# A minibinder against an AsnC family regulator

The target is an AsnC family transcriptional regulator from Kiloniellaceae, possibly a single domain of it: MDDIDKRIINALQRDGRLSYRALAAIVGLSTPAVSERVRRLEDLGIIQGYTVQIDRRKLGWSLTAFVRLICPQDHYQAVYRLARDQREILECHHVTGEDCFVIKLMARDVAHLEQVIERFHGIGRSISSLVLSTAQEDKPVSPV

The starting binder has 65 residues: MKSYEELSEELRKKYGVDISIEEVYSDGNNATVLLQIEDIRKLSPEELEEVLRIAREQVRRRKKQ

The predicted pose of the binder on its target:
Amino acid sequence: MDDIDKRIINALQRDGRLSYRALAAIVGLSTPAVSERVRRLEDLGIIQGYTVQIDRRKLGWSLTAFVRLICPQDHYQAVYRLARDQREILECHHVTGEDCFVIKLMARDVAHLEQVIERFHGIGRSISSLVLSTAQEDKPVSPV
Amino acid sequence: MKSYEELSEELRKKYGVDISIEEVYSDGNNATVLLQIEDIRKLSPEELEEVLRIAREQVRRRKKQ
């Protein structure tokens, strides 16, 4: 990965709606040359896709929580199915150690949060960490 | 600060549930603060709402402009 590729990645992370012409002007290439580089970054899987950032609170999701779930291996598929199927579950990570998942989820209010947590009842034990404030999220990624 | 730990001890004593408020990151202007509850089901929705209200108030007071 060269310095032009890094500049393309940085620019697109700040504004994913940049045209190839605008991006070409930023990095000092022709439009076809930038298009070829972006396509290569996509083919390599470095650019996995394009999306929008949403303020969940403005959509009515007032709470964010992280749940640590400890469950035996024969319950892992139930965890994966819940994470896939429940719209309140934003992320589900199987972390190092035994039998532990870290789940990021959202809820409309306290009553809803308890309903979402209850869906894990019988699957495992949980510790809930409700987010009171956020210092940083969705920070752009720089190559090593 | 001790005020988060003091409040956590008060909440644990009041509700009989392992509750802690923890500042896990701070850079002077921004902070990540978590309200951790072991087995949230031990609190009624009304109790959890009160705990959340108390925790949010403490965070707001520490964020003085």

The site comprises a target strand, Ser126 to Ser133, the loop after it, and a helix that includes Val110 to His121. The binder's second strand pairs with the target strand, while its second helix and the preceding loop lie against the target helix. Residues numbered above 100 are the target's; others are the binder's unless stated. All structures and binding outcomes here are computational predictions, not experimental measurements.

## Ile21Tyr + Ala31Tyr + Leu35Met

Ile21, in the first strand, grazes Leu132. In the second strand, Ala31 hydrogen-bonds through its backbone to Ser133 and Ala135, and Leu35 pairs with Leu130 while resting against Leu130 and Leu132.

The mutant ranks lower and has no reliable pose. Two added rings may crowd the paired strands.

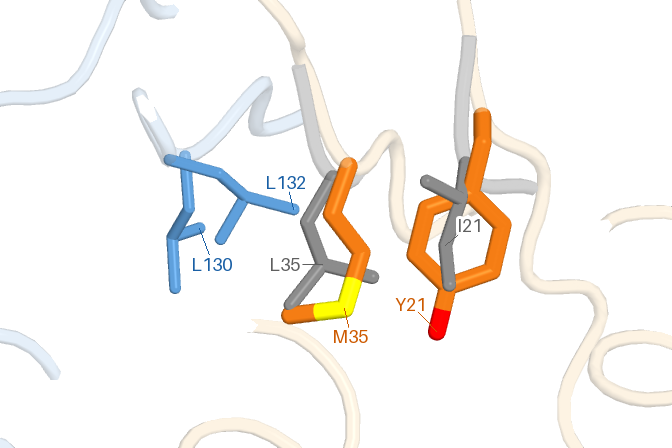
Leu35Met and Ile21Tyr near Leu130 and Leu132, with old side chains gray, new ones orange and target residues blue. Only one of the repeated predictions is pictured each time, with dashes for its possible hydrogen bonds; the text follows the consensus of the predictions, so the two can differ.

## Thr32Leu + Ile37Gln + Arg41Leu

Thr32 hydrogen-bonds to the Ala135 backbone, and Ile37 pairs with Ser128. The loop residue Arg41 forms a salt bridge with Glu118 and a hydrogen bond with His121.

Computed binding goes down, and the pose becomes uncertain. Leucine cannot make the polar side-chain bonds of either threonine or arginine, a plausible cost.

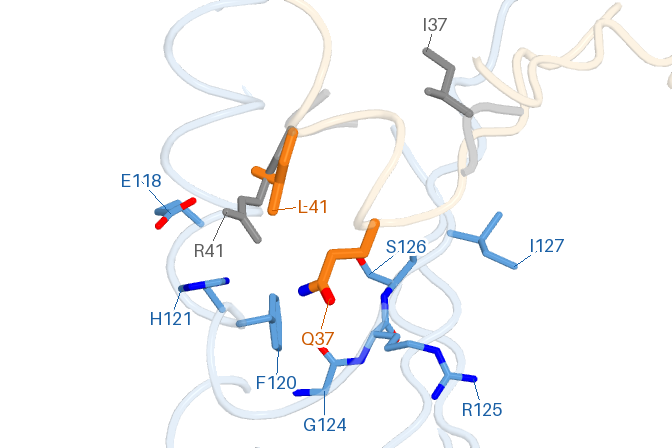
Ile37Gln and Arg41Leu, laid onto the earlier design's pose, near Glu118, His121 and Ile127.

## Ile37Val + Asp39Ile + Glu49Asp

Besides the pairing of Ile37 with Ser128, this mutant involves loop residue Asp39, which brushes Ser126, and Glu49 of the second helix, which leans on Val110.

The calculation disfavors it and finds no dependable arrangement. Shorter side chains at 37 and 49 may leave the packing looser.

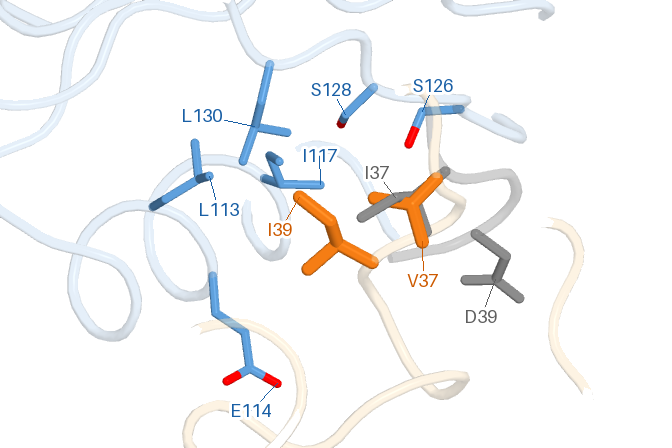
Ile37Val and Asp39Ile with Ile117, Ser126, Ser128 and Leu130.

## Leu34Phe + Leu35Asp + Glu38Gly

Leu34 lies against Val131, Leu35 against Leu130 and Leu132, and Glu38, just beyond the strand, against Ile127.

The combination is predicted to be harmful, with no trustworthy pose. A carboxylate between two target leucines is the chief suspect, since burying an unpaired charge is costly.

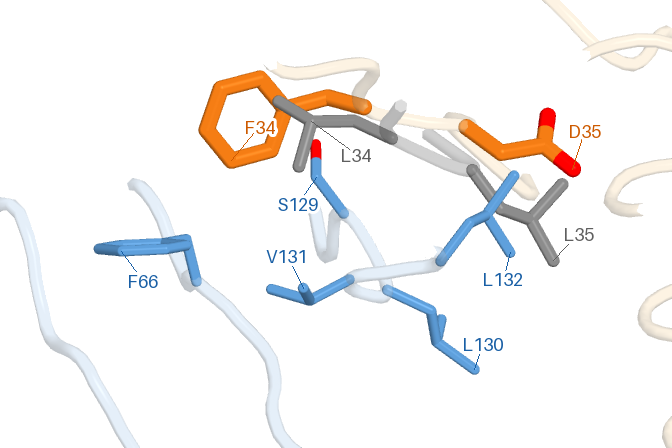
Leu35Asp and Leu34Phe beside Leu130, Val131 and Leu132.

## Ile40Leu + Pro45Thr

The loop residue Ile40 contacts Ile117 and Ser128. Pro45, at the start of the second helix, rests on Glu114.

Computed binding goes up, making this the best design so far. Leu40 keeps Ser128 and trades Ile117 for Leu113, while Thr45 touches Ala111 and hydrogen-bonds to Glu114. Proline has no donor to offer that carboxylate, so the new bond may account for the gain.

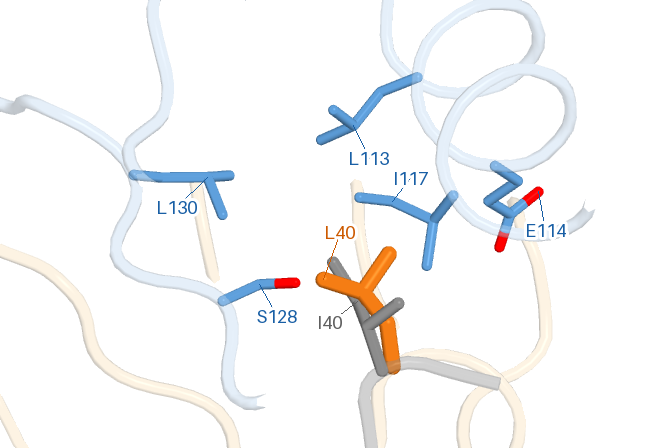
Ile40Leu among Leu113, Ile117, Ser128 and Leu130.

## Leu35Val + Asp39Asn + Ala55Phe

Leu35 and the helical Ala55 both touch Leu132, and Leu35 also meets Leu130. Asp39 now has no lasting target contact.

This mutant ranks far lower and cannot be placed with confidence. Valine may underfill the strand position, or phenylalanine overfill the space between the binder's helix and Leu132.

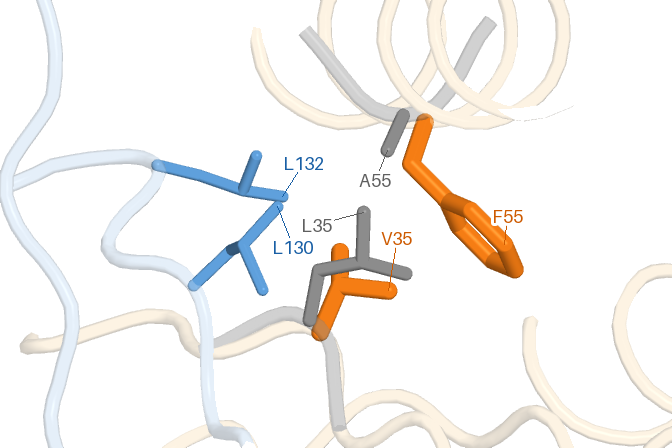
Leu35Val and Ala55Phe facing Leu130 and Leu132.

## Ile21Phe + Leu43Trp

Both old residues are marginal to the interface: Ile21 skims Leu132, and Leu43, in the loop, skims Glu114.

The pair is predicted to diminish binding sharply, leaving no credible pose. Such light contacts do not explain the loss; the large rings may disturb the binder's own packing.

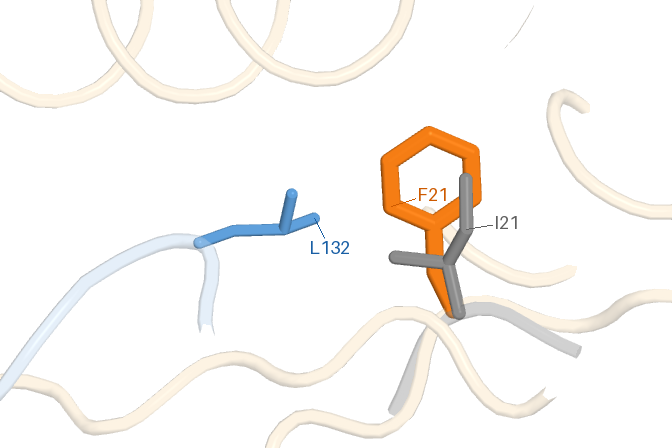
Ile21Phe next to Leu132.

## Val33Ile + Gln36Phe + Thr45Arg

In the second strand, Val33 makes backbone bonds with Leu132 and Ser133 and side-chain contact with Leu132, while Gln36 lies on Ser129. Thr45 touches Ala111 and bonds to Glu114.

The calculation strongly favors this mutant, and all three replacements are carried forward. Ile33 keeps the same contacts with one more carbon, Phe36 shifts onto Ile127, and Arg45 forms a salt bridge and a backbone hydrogen bond with Glu114. Added nonpolar contact and charge pairing could both contribute.

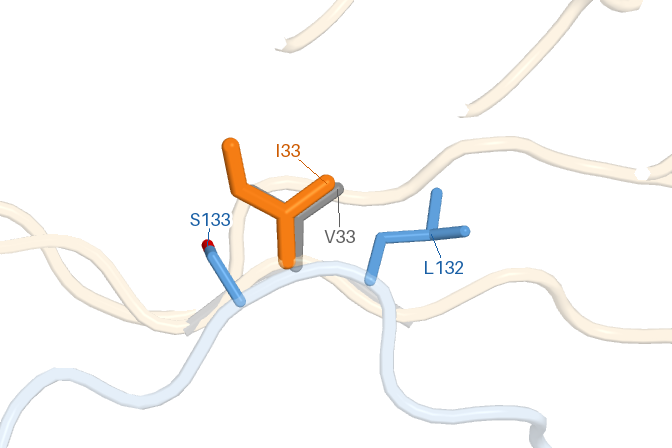
Val33Ile alongside Leu132 and Ser133.

## Val24Ile + Leu40Ile

Val24, in the first strand, makes no persistent target contact. Leu40 sits against Leu113.

The change is predicted to be harmless but no help, so the best design so far stands. Ile24 remains off the interface, and Ile40 reaches both Leu113 and Ile117. This nonpolar patch seems to accept either isomer.

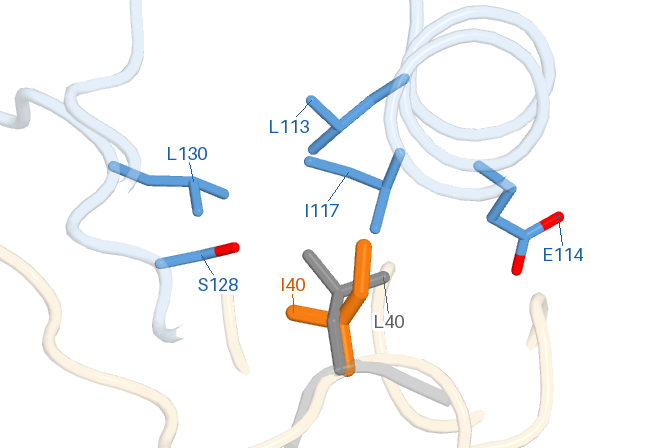
Leu40Ile near Leu113, Ile117 and Leu130.

## Asn30Met + Ile33Tyr

Asn30, in the loop before the second strand, touches Ala135. Ile33 pairs with Leu132 and Ser133, its side chain against Leu132.

Computed binding drops steeply, and no pose is well supported. Tyrosine may be too large for a place that accommodates valine and isoleucine.

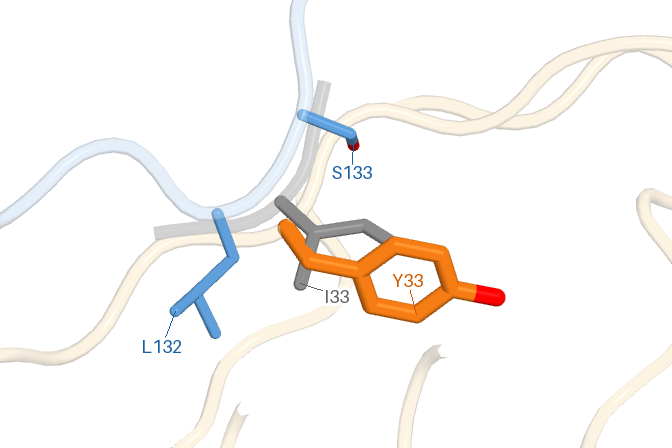
Ile33Tyr beside Leu132 and Ser133.

## Ile33Lys + Glu38Phe + Leu40Phe

Ile33 covers Leu132, Glu38 lightly meets Ser126 and Ile127, and Leu40 contacts Leu113.

The mutant is heavily disfavored, its placement unresolved. Lysine brings a charge to a nonpolar contact, and a ring at 40 may crowd the target helix.

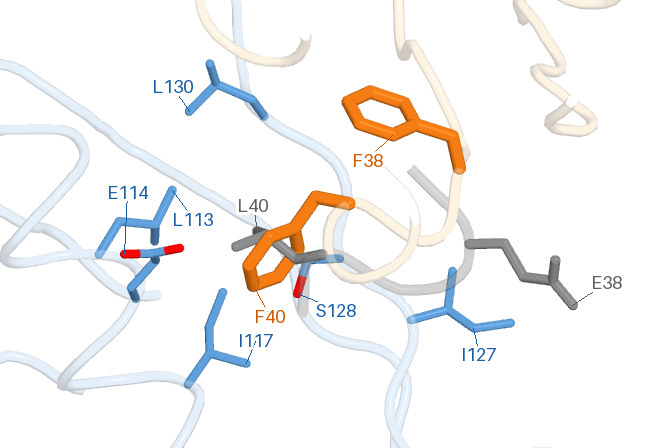
Leu40Phe and Glu38Phe near Leu113, Ile117 and Ile127.

## Leu35Ile + Ser44Asp

Leu35 nestles against Leu130 and Leu132. Ser44, just before the second helix, grazes Glu114.

The result ranks much lower. Ile35 retains its partners and Leu52 gains Leu130, but Arg45 loses its backbone bond to Glu114. Asp44, still close to that glutamate, may repel it, although altered branching at 35 could also matter.

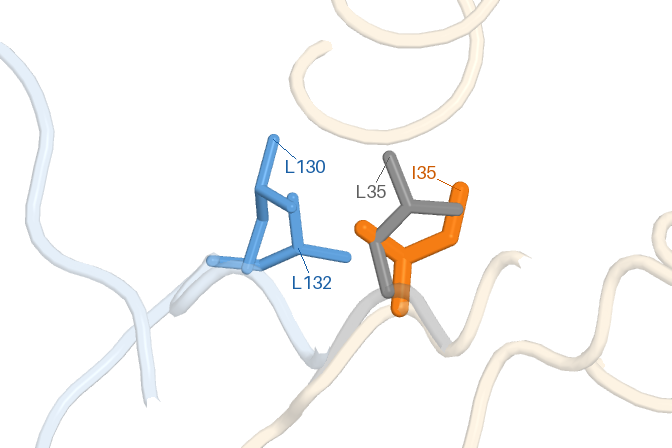
Leu35Ile against Leu130 and Leu132.

## Thr32Asn + Ile33Val + Arg56Glu

Thr32 bonds to the Ala135 backbone, and Ile33 lies on Leu132. Arg56, in the second helix, bonds to the backbone of the target's Ser62.

These replacements are predicted to be very harmful. Asn32 preserves its bond and Val33 its contacts, whereas Glu56 loses the target's Ser62 and only brushes Leu132. Glutamate cannot donate to a backbone carbonyl, a likely cost, and valine offers less nonpolar surface.

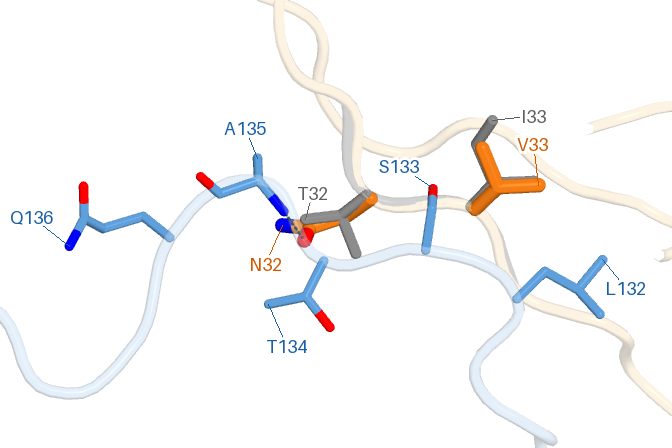
Ile33Val and Thr32Asn along Leu132, Ser133 and Ala135.

## Glu23Val + Leu40Ile + Glu50Met

Neither Glu23, in the first strand, nor Glu50, in the second helix, has a regular target partner. Leu40 touches Leu113.

The mutant is predicted to boost binding and becomes the best design so far. Ile40 moves to Ile117 and Leu52 picks up Leu130, while Val23 and Met50 stay off the interface. Since Leu40Ile brought no gain alongside Val24Ile, removing two negative charges may be what helps, but the contacts do not settle this.

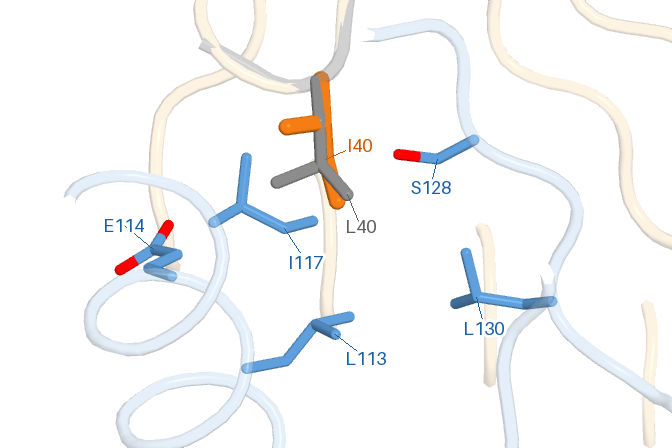
Leu40Ile with Leu113, Glu114, Ile117 and Leu130.

## Leu43Arg + Val59Thr

Leu43 lies at the fringe of Glu114, and Val59, late in the second helix, presses against Leu132.

Computed binding falls a long way. Arg43 makes no salt bridge with Glu114, and Thr59 only skims Leu132 and Ser133. Exchanging a methyl for a hydroxyl probably weakens the nonpolar cover on Leu132, and the binder may also need Leu43 internally.

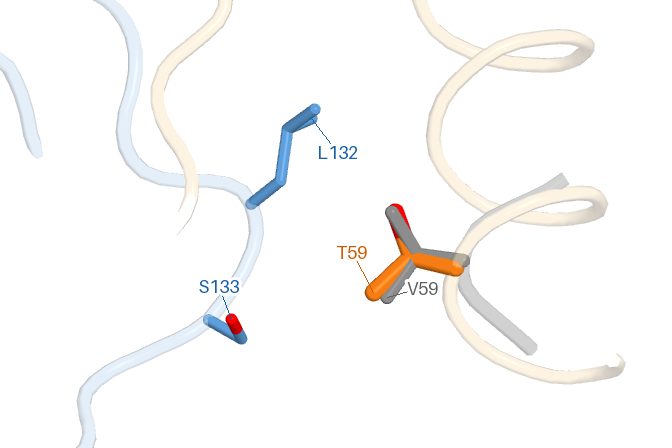
Val59Thr by Leu132 and Ser133.

## Leu35Phe + Phe36Gln + Leu43Tyr

Leu35 pairs with Leu130 and contacts Leu132, Phe36 rests on Ile127, and Leu43 brushes Glu114.

This mutant ranks far below the best design so far. Phe35 touches both target leucines and Ile21 gains Leu132, but Gln36 returns to Ser129, and Tyr43 stays peripheral. Losing the ring on Ile127 may contribute, as may extra bulk at 35 or 43.

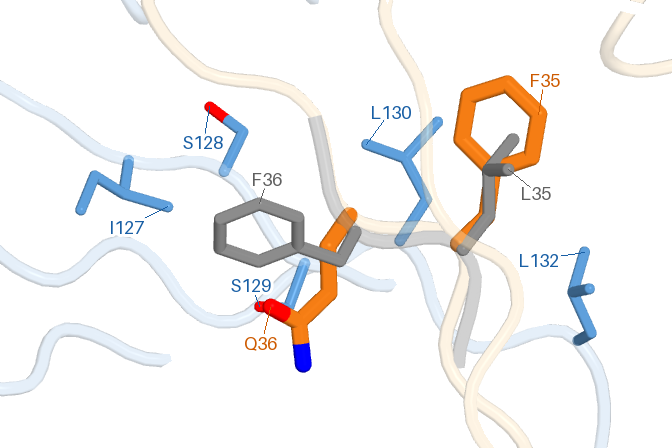
Leu35Phe and Phe36Gln along Ile127, Ser129, Leu130 and Leu132.

## The final design

The best design overall carries Glu23Val + Val33Ile + Gln36Phe + Pro45Arg + Glu50Met, with position 40 back at isoleucine. It ranks far higher than the start, and its predicted interface is confident.

Its sequence is: MKSYEELSEELRKKYGVDISIEVVYSDGNNATILLFIEDIRKLSREELEMVLRIAREQVRRRKKQ

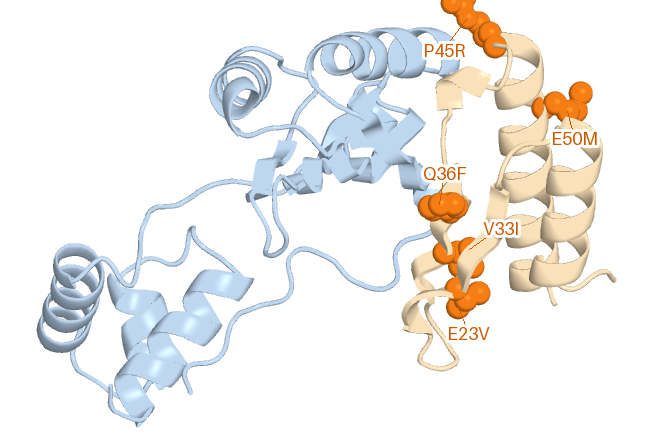
The final complex, target pale blue and binder pale orange, with side chains that differ from the start as orange spheres.

## What the target wants

The predictions favor a binder strand, residues 31 to 37, paired with the target's Ser128 to Ala135. Aliphatic side chains surround Leu130 and Leu132: Ile33 and Leu35 from the strand, and Leu52, Ala55 and Val59 from the helix. Phe36 covers Ile127, and isoleucine or leucine at 40 meets the target helix.

Hydrogen-bond donors suit the rim. Arg41 pairs with Glu118, Arg45 with Glu114, and Thr32 and Arg56 bond to the target backbone.

The calculation disfavors mutants that put charged or polar groups into the cluster around Leu132, rings at 21, 31, 33, 40 or 55, or an acid at 44 or 56. Every mutant replacing Leu35 or Leu43 also ranks lower. Because replacements always come in groups, these preferences for individual positions remain inferences.